Side-chain replacements in a nanobody against Cas2

The target is Cas2, a CRISPR-associated endoribonuclease from Actinomycetes.

Target sequence: MADDPMWLVVMFDLPVVTKAQRRAATQYRNRLLDCGFSMVQFSVYARYRPTGGTDVPVMNAVTRGIPAGGKVRVMTVTDKQWSSMMRFSNNKEETEPETPEQLTIF

Starting nanobody (VHH) sequence: QLQLVESGGGLVQAGGSLRLSCTASGSAEGMGWFRQGPGKEREFVAYIGYLGFITYYADSVKGRFTISRDNAKNTLYLQMNSLKSEDTAVYYCAARADITSDDDVWGKGTRVTVSS

This is the structural model for those sequences.
């Protein structure tokens, strides 16, 4: 269980009303990207961990410096669960599985 | 380019209700409502995050206004109840398209007039 490949999934809402709030939100998201997260969809980011278990520096990056007024939810799933995820877009199920390489932004 | 179109404004008697809508041409992350009364600066009204985990309201509208969104329709709503003459303003929808943009996207506004 702890040895299986895992995905760390982070879901958040951040305030972006003021200029300062927007800067803080951008900085938080950039920290996630710098730690190896990729955007799955708006407000949902995921990071692959091939050797399971808890990565304390990554969890610190996720949980520290949450902008004031923001709310963050974190879950882990196994790579088997991730690979079995159903994906849909506008009345059609997508058939290609996502891999870490497919989440990289060009 | 993300575009926002407000609707639902009009004339209403004090104590009445109105529901504003804002349709976005695509997905937007945080969305909110602002308003500008005659001769006044634009002021914040309400904000909602993409996942709906957070909402914020200006003190002047708390308990009377409710913000919501339907991401499947790219539509933001503002339910305005117990309207007062002080709520008379042009109401603007605003959104931030993504984290790489420093600019907000604004609609052209919809006018709300509350008569006594």
């Amino acid at each position: 269980m702890a040895d299986d490949p895992m995905w760390l999934v982070v879901m958040f809402d951040l305030p972006v009303v003021t200029k300062a709030q927007r800067r803080a939100a951008t900085q938080y998201r950039n920290r996630l990207l710098d730690c190896g997260f990729s955007m799955v969809q708006f407000s949902v980011y995921a990071r692959y961990r091939p050797t399971g278990g808890t990565d304390v520096p990554v969890m610190n990056a996720v949980t520290r410096g949450i902008p004031a007024g923001g709310k963050v939810r974190v879950m882990t799933v196994t790579d088997k669960q991730w690979s079995s995820m159903m994906r849909f877009s506008n009345n059609k199920e997508e058939t290609e599985p996502e891999t870490p390489e497919q989440l990289t932004i060009f | 380019q993300l575009q926002l179109v407000e609707s639902g404004g009009g004339l209403v008697q004090a104590g009445g209700s109105l529901r504003l809508s804002c349709t976005a041409s695509g997905s937007a992350e945080g969305m909110g409502w602002f308003r500008q009364g005659p001769g006044k600066e634009r002021e914040f009204v309400a904000y909602i995050g993409y996942l709906g985990f957070i909402t914020y309201y200006a003190d002047s509208v708390k308990g009377r206004f409710t913000i919501s969104r339907d991401n499947a329709k790219n539509t933001l709503y503002l339910q305005m109840n117990s309207l007062k003459s002080e709520d008379t303003a042009v109401y603007y929808c605003a959104a931030r398209a993504d984290i790489t943009s420093d600019d907000d996207v604004w609609g052209k506004g919809t006018r709300v007039t509350v008569s006594s």

The site on Cas2 includes strand residues M11, F12, D13, K71 and R73, the loop from L14 to V17, loop residues F42 and S43, and a helical surface bearing R22, T26 and R29. Numbering is sequential along each chain and follows no antibody scheme. CDR1, CDR2 and CDR3 are the binder's recognition loops.

All structures and outcomes here are computed predictions, not measurements. Each candidate is made from the running best, initially the starting nanobody, and compared with it.

1. Does F53→W loosen nothing, or rather, does F53→D loosen the binder's hold? Prediction: Yes, F53→D weakens the hold. In CDR2, F53 lies against target M11, F12, D13, K71 and R73. Aspartate gains a salt bridge to R73, but gives up M11 and F12 and puts negative charge beside D13. Lost packing and repulsion probably outweigh the gain.

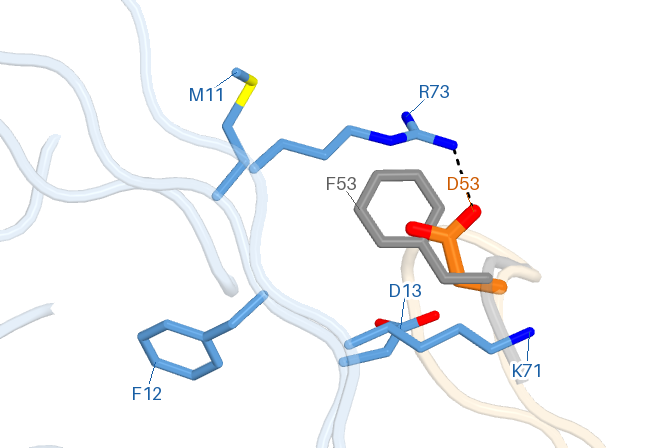
F53→D near target M11, D13 and R73, with the old side chain gray, the new one orange and target residues blue. These views use one predicted model apiece and draw its polar contacts as dashes; the text counts only contacts that most of the models share.

2. Would F53→W make binding worse or better? Prediction: Better. Tryptophan keeps all of phenylalanine's partners, and neighboring binder I54 gains a backbone hydrogen bond to target D13. The larger ring may cover these strands more fully. This candidate becomes the running best.

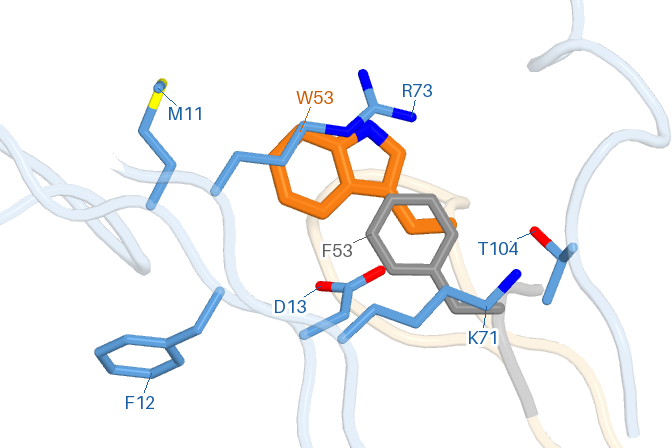
F53→W among target M11, F12, D13, K71 and R73.

3. Is T100→V bad news for binding? Prediction: No, neither good nor bad. Both side chains at this CDR3 position rest against target T26 and R29, suggesting that threonine's hydroxyl adds little. T100 stays.

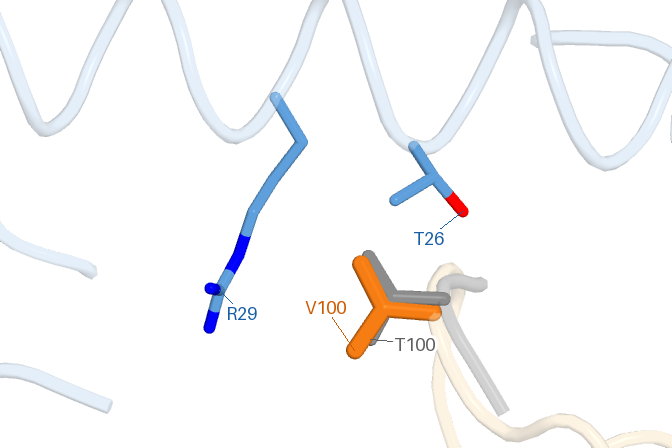
T100→V beside target T26 and R29.

4. Does Y56→L weaken the hold on Cas2? Prediction: No, the hold becomes firmer. At the edge of CDR2, tyrosine contacts target P15 and hydrogen-bonds to the backbone of target G69. Leucine only grazes target P15, V17 and Q21, so the contacts do not explain the gain. The replacement is carried forward.

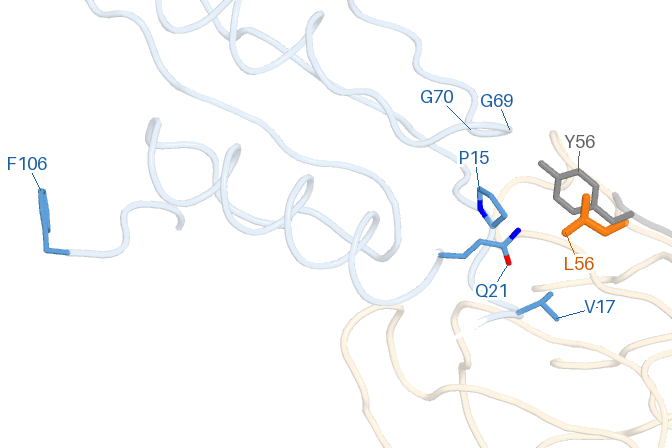
Y56→L near target P15, V17, Q21 and G69.

5. Would S27→D hurt binding or help it? Prediction: Neither. This CDR1 residue touches target F42 either way, and the added charge finds no partner on the target. S27 stays.

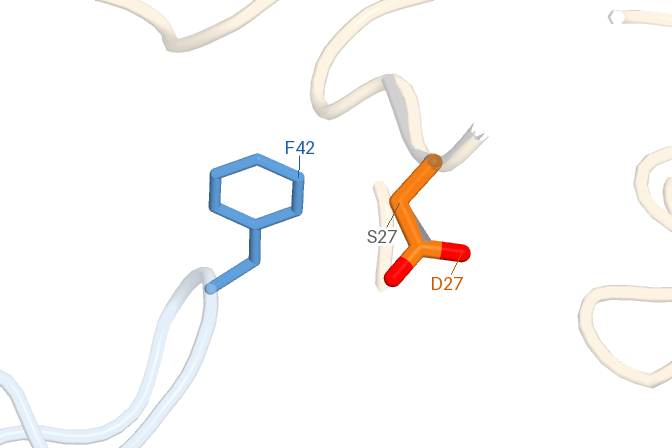
S27→D beside target F42.

6. Is Y50→W a setback for binding? Prediction: No, binding is about the same. Either aromatic residue at this CDR2 position meets target F42 and S43 and makes a backbone hydrogen bond to target D13. The larger ring reaches nothing new and is not kept.

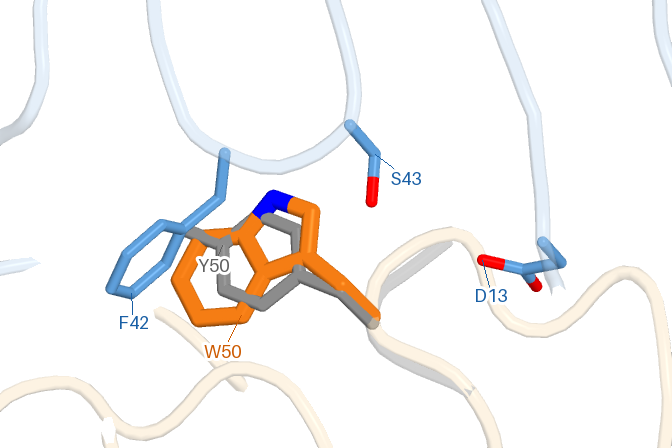
Y50→W near target D13, F42 and S43, with the old binder laid onto the new pose.

7. Does Y47→W reduce the binder's grip? Prediction: Yes, the grip is reduced. At the approach to CDR2, tyrosine hydrogen-bonds to the backbone of target L14 and lies along P15, V16 and V17 in the same loop. Tryptophan keeps the packing but loses the bond, and binder E29 loses its hydrogen bonds to target S43. Tyrosine's hydroxyl may help seat the binder.

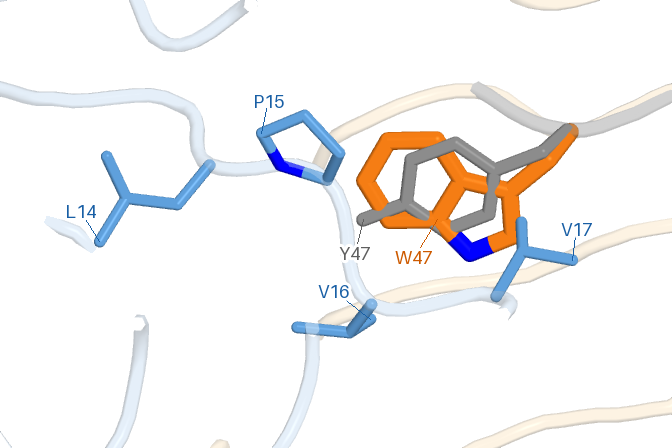
Y47→W against target L14, P15, V16 and V17.

8. Would G52→R leave binding weaker or stronger? Prediction: About the same. This CDR2 position makes a backbone hydrogen bond to target D13 before and after, and arginine's long side chain adds no contact. G52 stays.

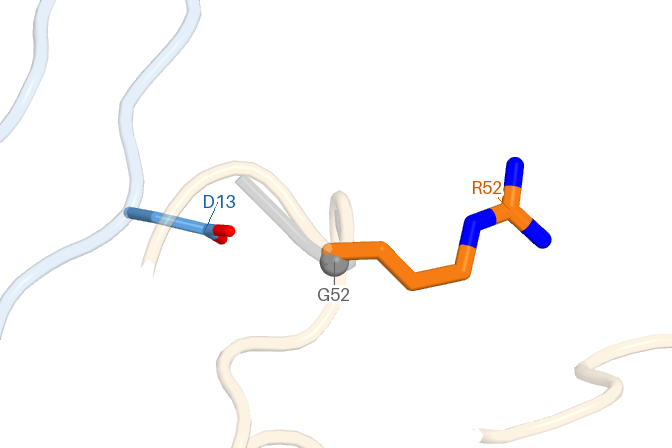
G52→R beside target D13.

9. Is I54→V bad for binding? Prediction: No, it makes little difference. The shorter CDR2 side chain gives up target L14 but retains target D13, P15 and K71, along with the backbone bond to D13. Binder E29 also loses a hydrogen bond to target S43. The remaining contacts apparently suffice, but I54 stays.

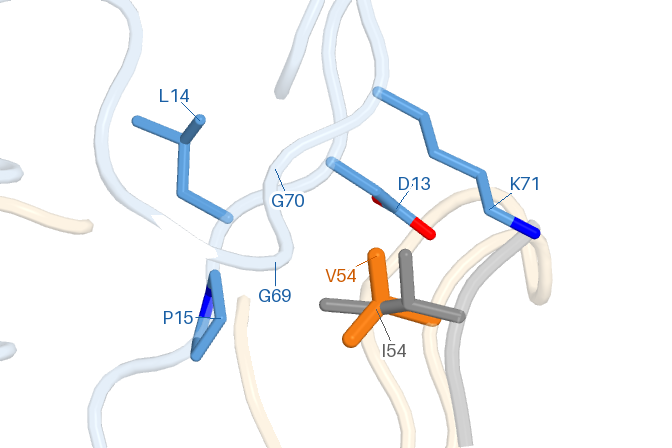
I54→V near target D13, L14, P15 and K71.

10. Does Y47→I loosen the hold? Prediction: Yes, greatly. Of tyrosine's contacts along target L14 to V17, isoleucine retains only V17. Binder E29 and I54 also lose hydrogen bonds to target S43 and D13, respectively. The smaller penalty with tryptophan suggests that both the ring and the hydroxyl matter.

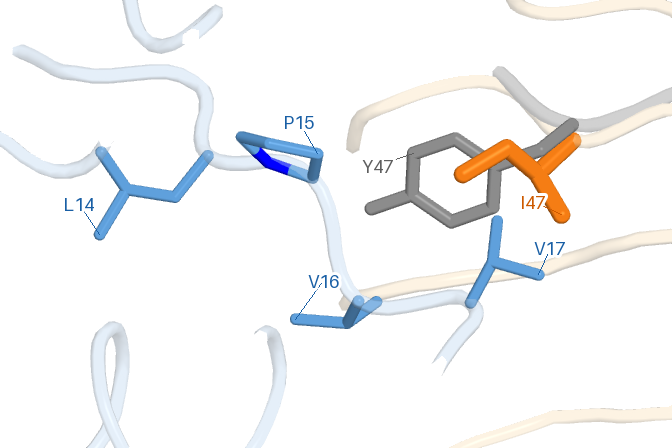
Y47→I beside target L14, P15, V16 and V17.

11. Would A28→W make binding worse or better? Prediction: Neither. Alanine in CDR1 only brushes target F42, and tryptophan does no more despite its bulk. Binder L56 settles against target P15 without evident benefit. A28 stays.

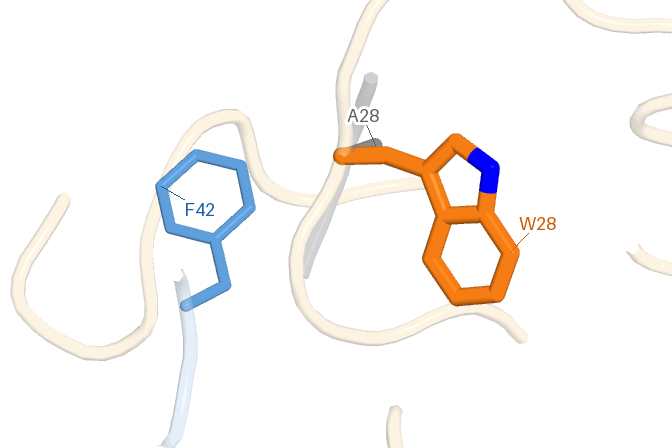
A28→W near target F42.

12. Is L51→Y bad news for binding? Prediction: Yes, binding is worse. In CDR2, leucine nestles among target M11, F12, D13 and S43. Tyrosine keeps these contacts and adds a hydrogen bond to the S43 backbone, but binder E29 and I54 lose bonds to S43 and D13. The larger side chain may nudge its neighbors out of place.

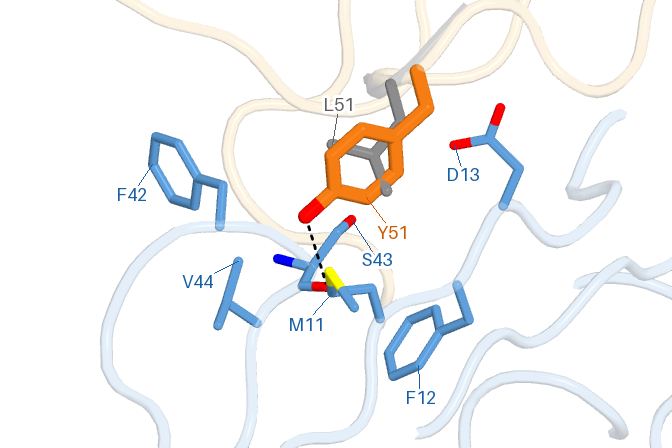
L51→Y among target M11, F12, D13 and S43.

13. Does E29→R weaken the binder's grip? Prediction: Yes, by a large margin. Glutamate in CDR1 touches target F42 and hydrogen-bonds to the side chain and backbone of target S43. Arginine keeps only F42, and binder Y50, I99 and T100 lose packing, although binder D102 gains a backbone bond to target R22. A long, positive side chain probably fits poorly here and shifts the interface.

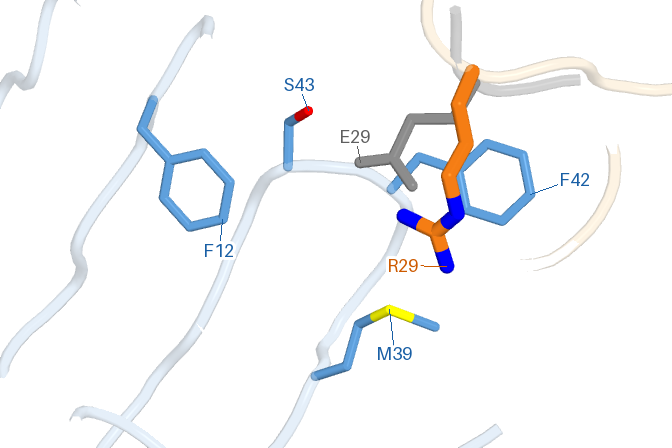
E29→R near target F12, M39, F42 and S43.

14. Would Y50→L hurt binding or help it? Prediction: Neither. Leucine loses contact with target S43 but keeps target F42 and the backbone bond to target D13. With tryptophan also tolerated, the exact side chain seems secondary. Y50 stays.

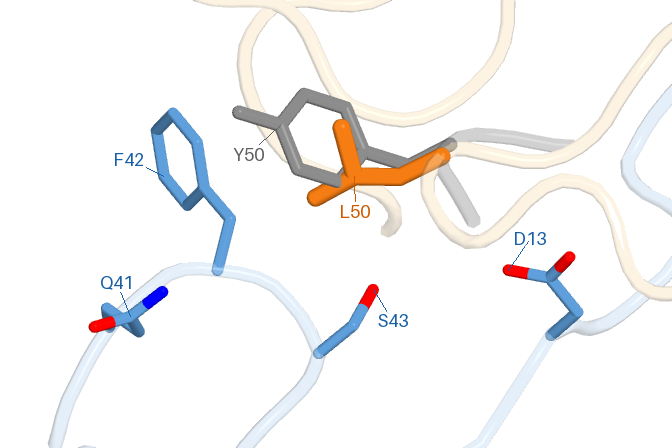
Y50→L near target D13, F42 and S43.

15. Is G49→H a setback for binding? Prediction: Yes, a severe one. Glycine in CDR2 makes only glancing contact with target D13. With histidine, the binder cannot be placed reliably on the target, so its contacts are unknown. There may be no room for a bulky side chain, or the loop may need glycine's backbone freedom.

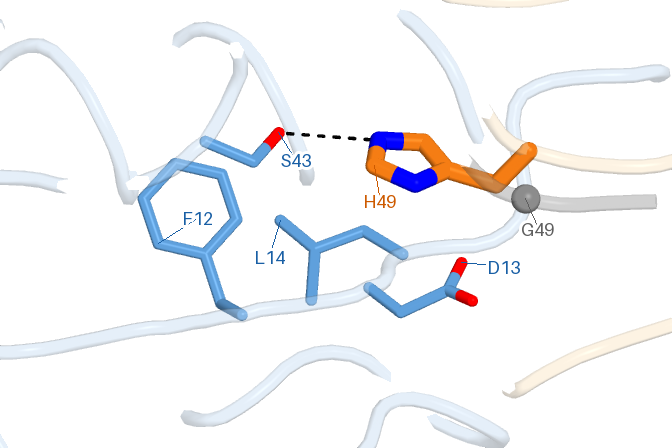
G49→H with target F12, D13, L14 and S43.

16. Does E29→I reduce the hold on Cas2? Prediction: Yes, the hold is reduced. Isoleucine keeps target F42 but cannot make glutamate's hydrogen bonds to target S43. Binder Y50, I99 and T100 again lose packing, while I99 gains a backbone bond to target T26. The penalty is smaller than with arginine, perhaps because the charge is removed without being reversed.

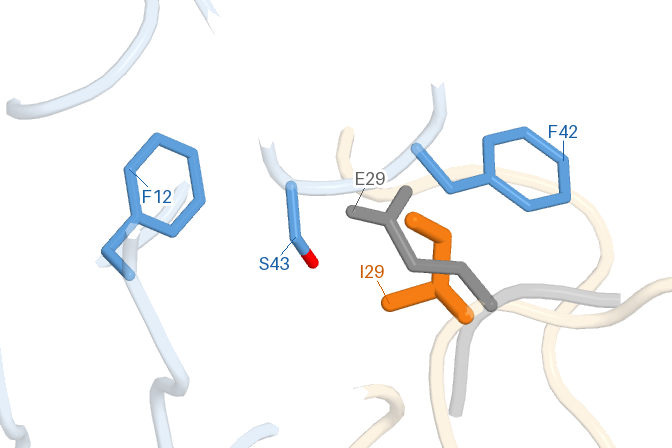
E29→I near target F12, F42 and S43.

17. Would G30→F leave binding weaker or stronger? Prediction: Stronger. Glycine in CDR1 has no lasting target contact, whereas phenylalanine reaches target V16, and binder L56 now rests against target P15. This hydrophobic packing appears to outweigh what is lost: binder S27 leaves target F42, and binder E29 no longer hydrogen-bonds to target S43. Those bonds therefore seem dispensable in this setting. This candidate becomes the running best.

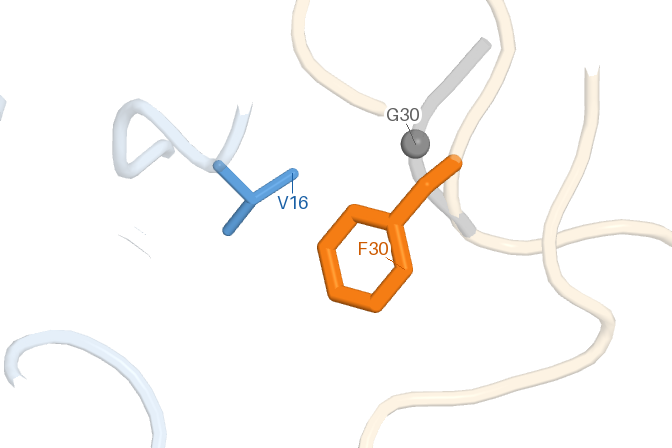
G30→F beside target V16.

18. Is G26→L bad for binding? Prediction: No, neither good nor bad. Neither residue at this CDR1 position keeps in contact with the target, so the added hydrophobic surface probably goes unused. G26 stays.

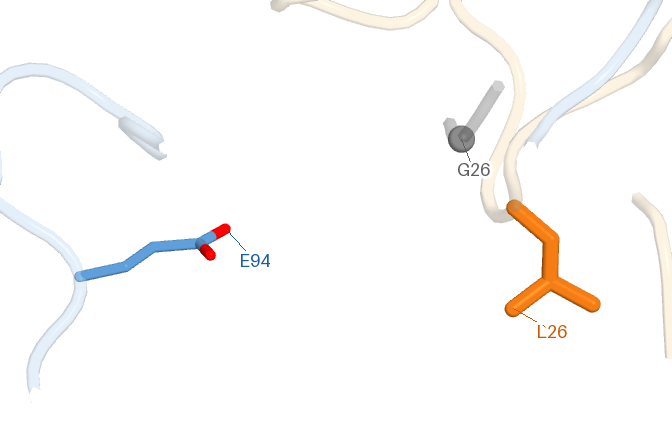
G26→L with target E94.

The overall best design carries F53→W + Y56→L + G30→F. It is predicted to bind far better than the starting nanobody, and its interface is modelled with confidence.

Final sequence: QLQLVESGGGLVQAGGSLRLSCTASGSAEFMGWFRQGPGKEREFVAYIGYLGWITLYADSVKGRFTISRDNAKNTLYLQMNSLKSEDTAVYYCAARADITSDDDVWGKGTRVTVSS

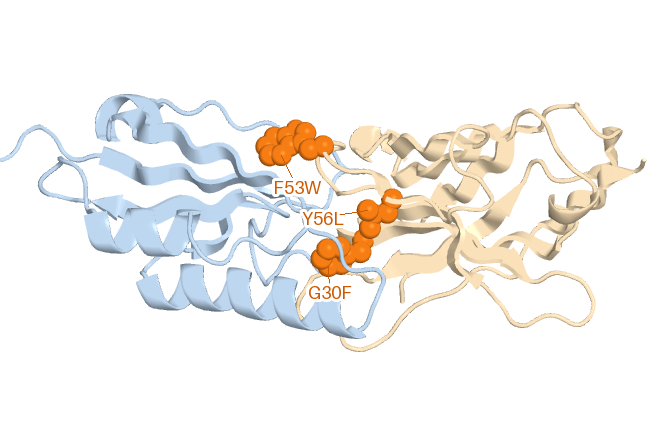
The whole final complex, with the target pale blue, the binder pale orange and the side chains from F53→W + Y56→L + G30→F as orange spheres.

The predictions favor a binder whose residues 50 to 54 make backbone hydrogen bonds to target D13, with hydrophobic side chains around them. Tryptophan does best of those tried at binder position 53, and leucine beats tyrosine at 51, while 50, 52 and 54 tolerate the replacements tested. Along the target loop from L14 to V17, the favored binder residues are tyrosine at 47, for its ring and hydroxyl, phenylalanine at 30 and leucine at 56. Glutamate is preferred at binder position 29, beside target F42. Binder F44 against target V17, binder I99 against target R29 and the salt bridge from binder D104 to target R22 are present at both start and finish, though no candidate tests them.

The predictions argue against aspartate at binder position 53, arginine or isoleucine at 29, histidine in place of G49, and giving up Y47. Extra bulk that makes no firm contact, as at binder positions 26 and 28, brings no predicted benefit.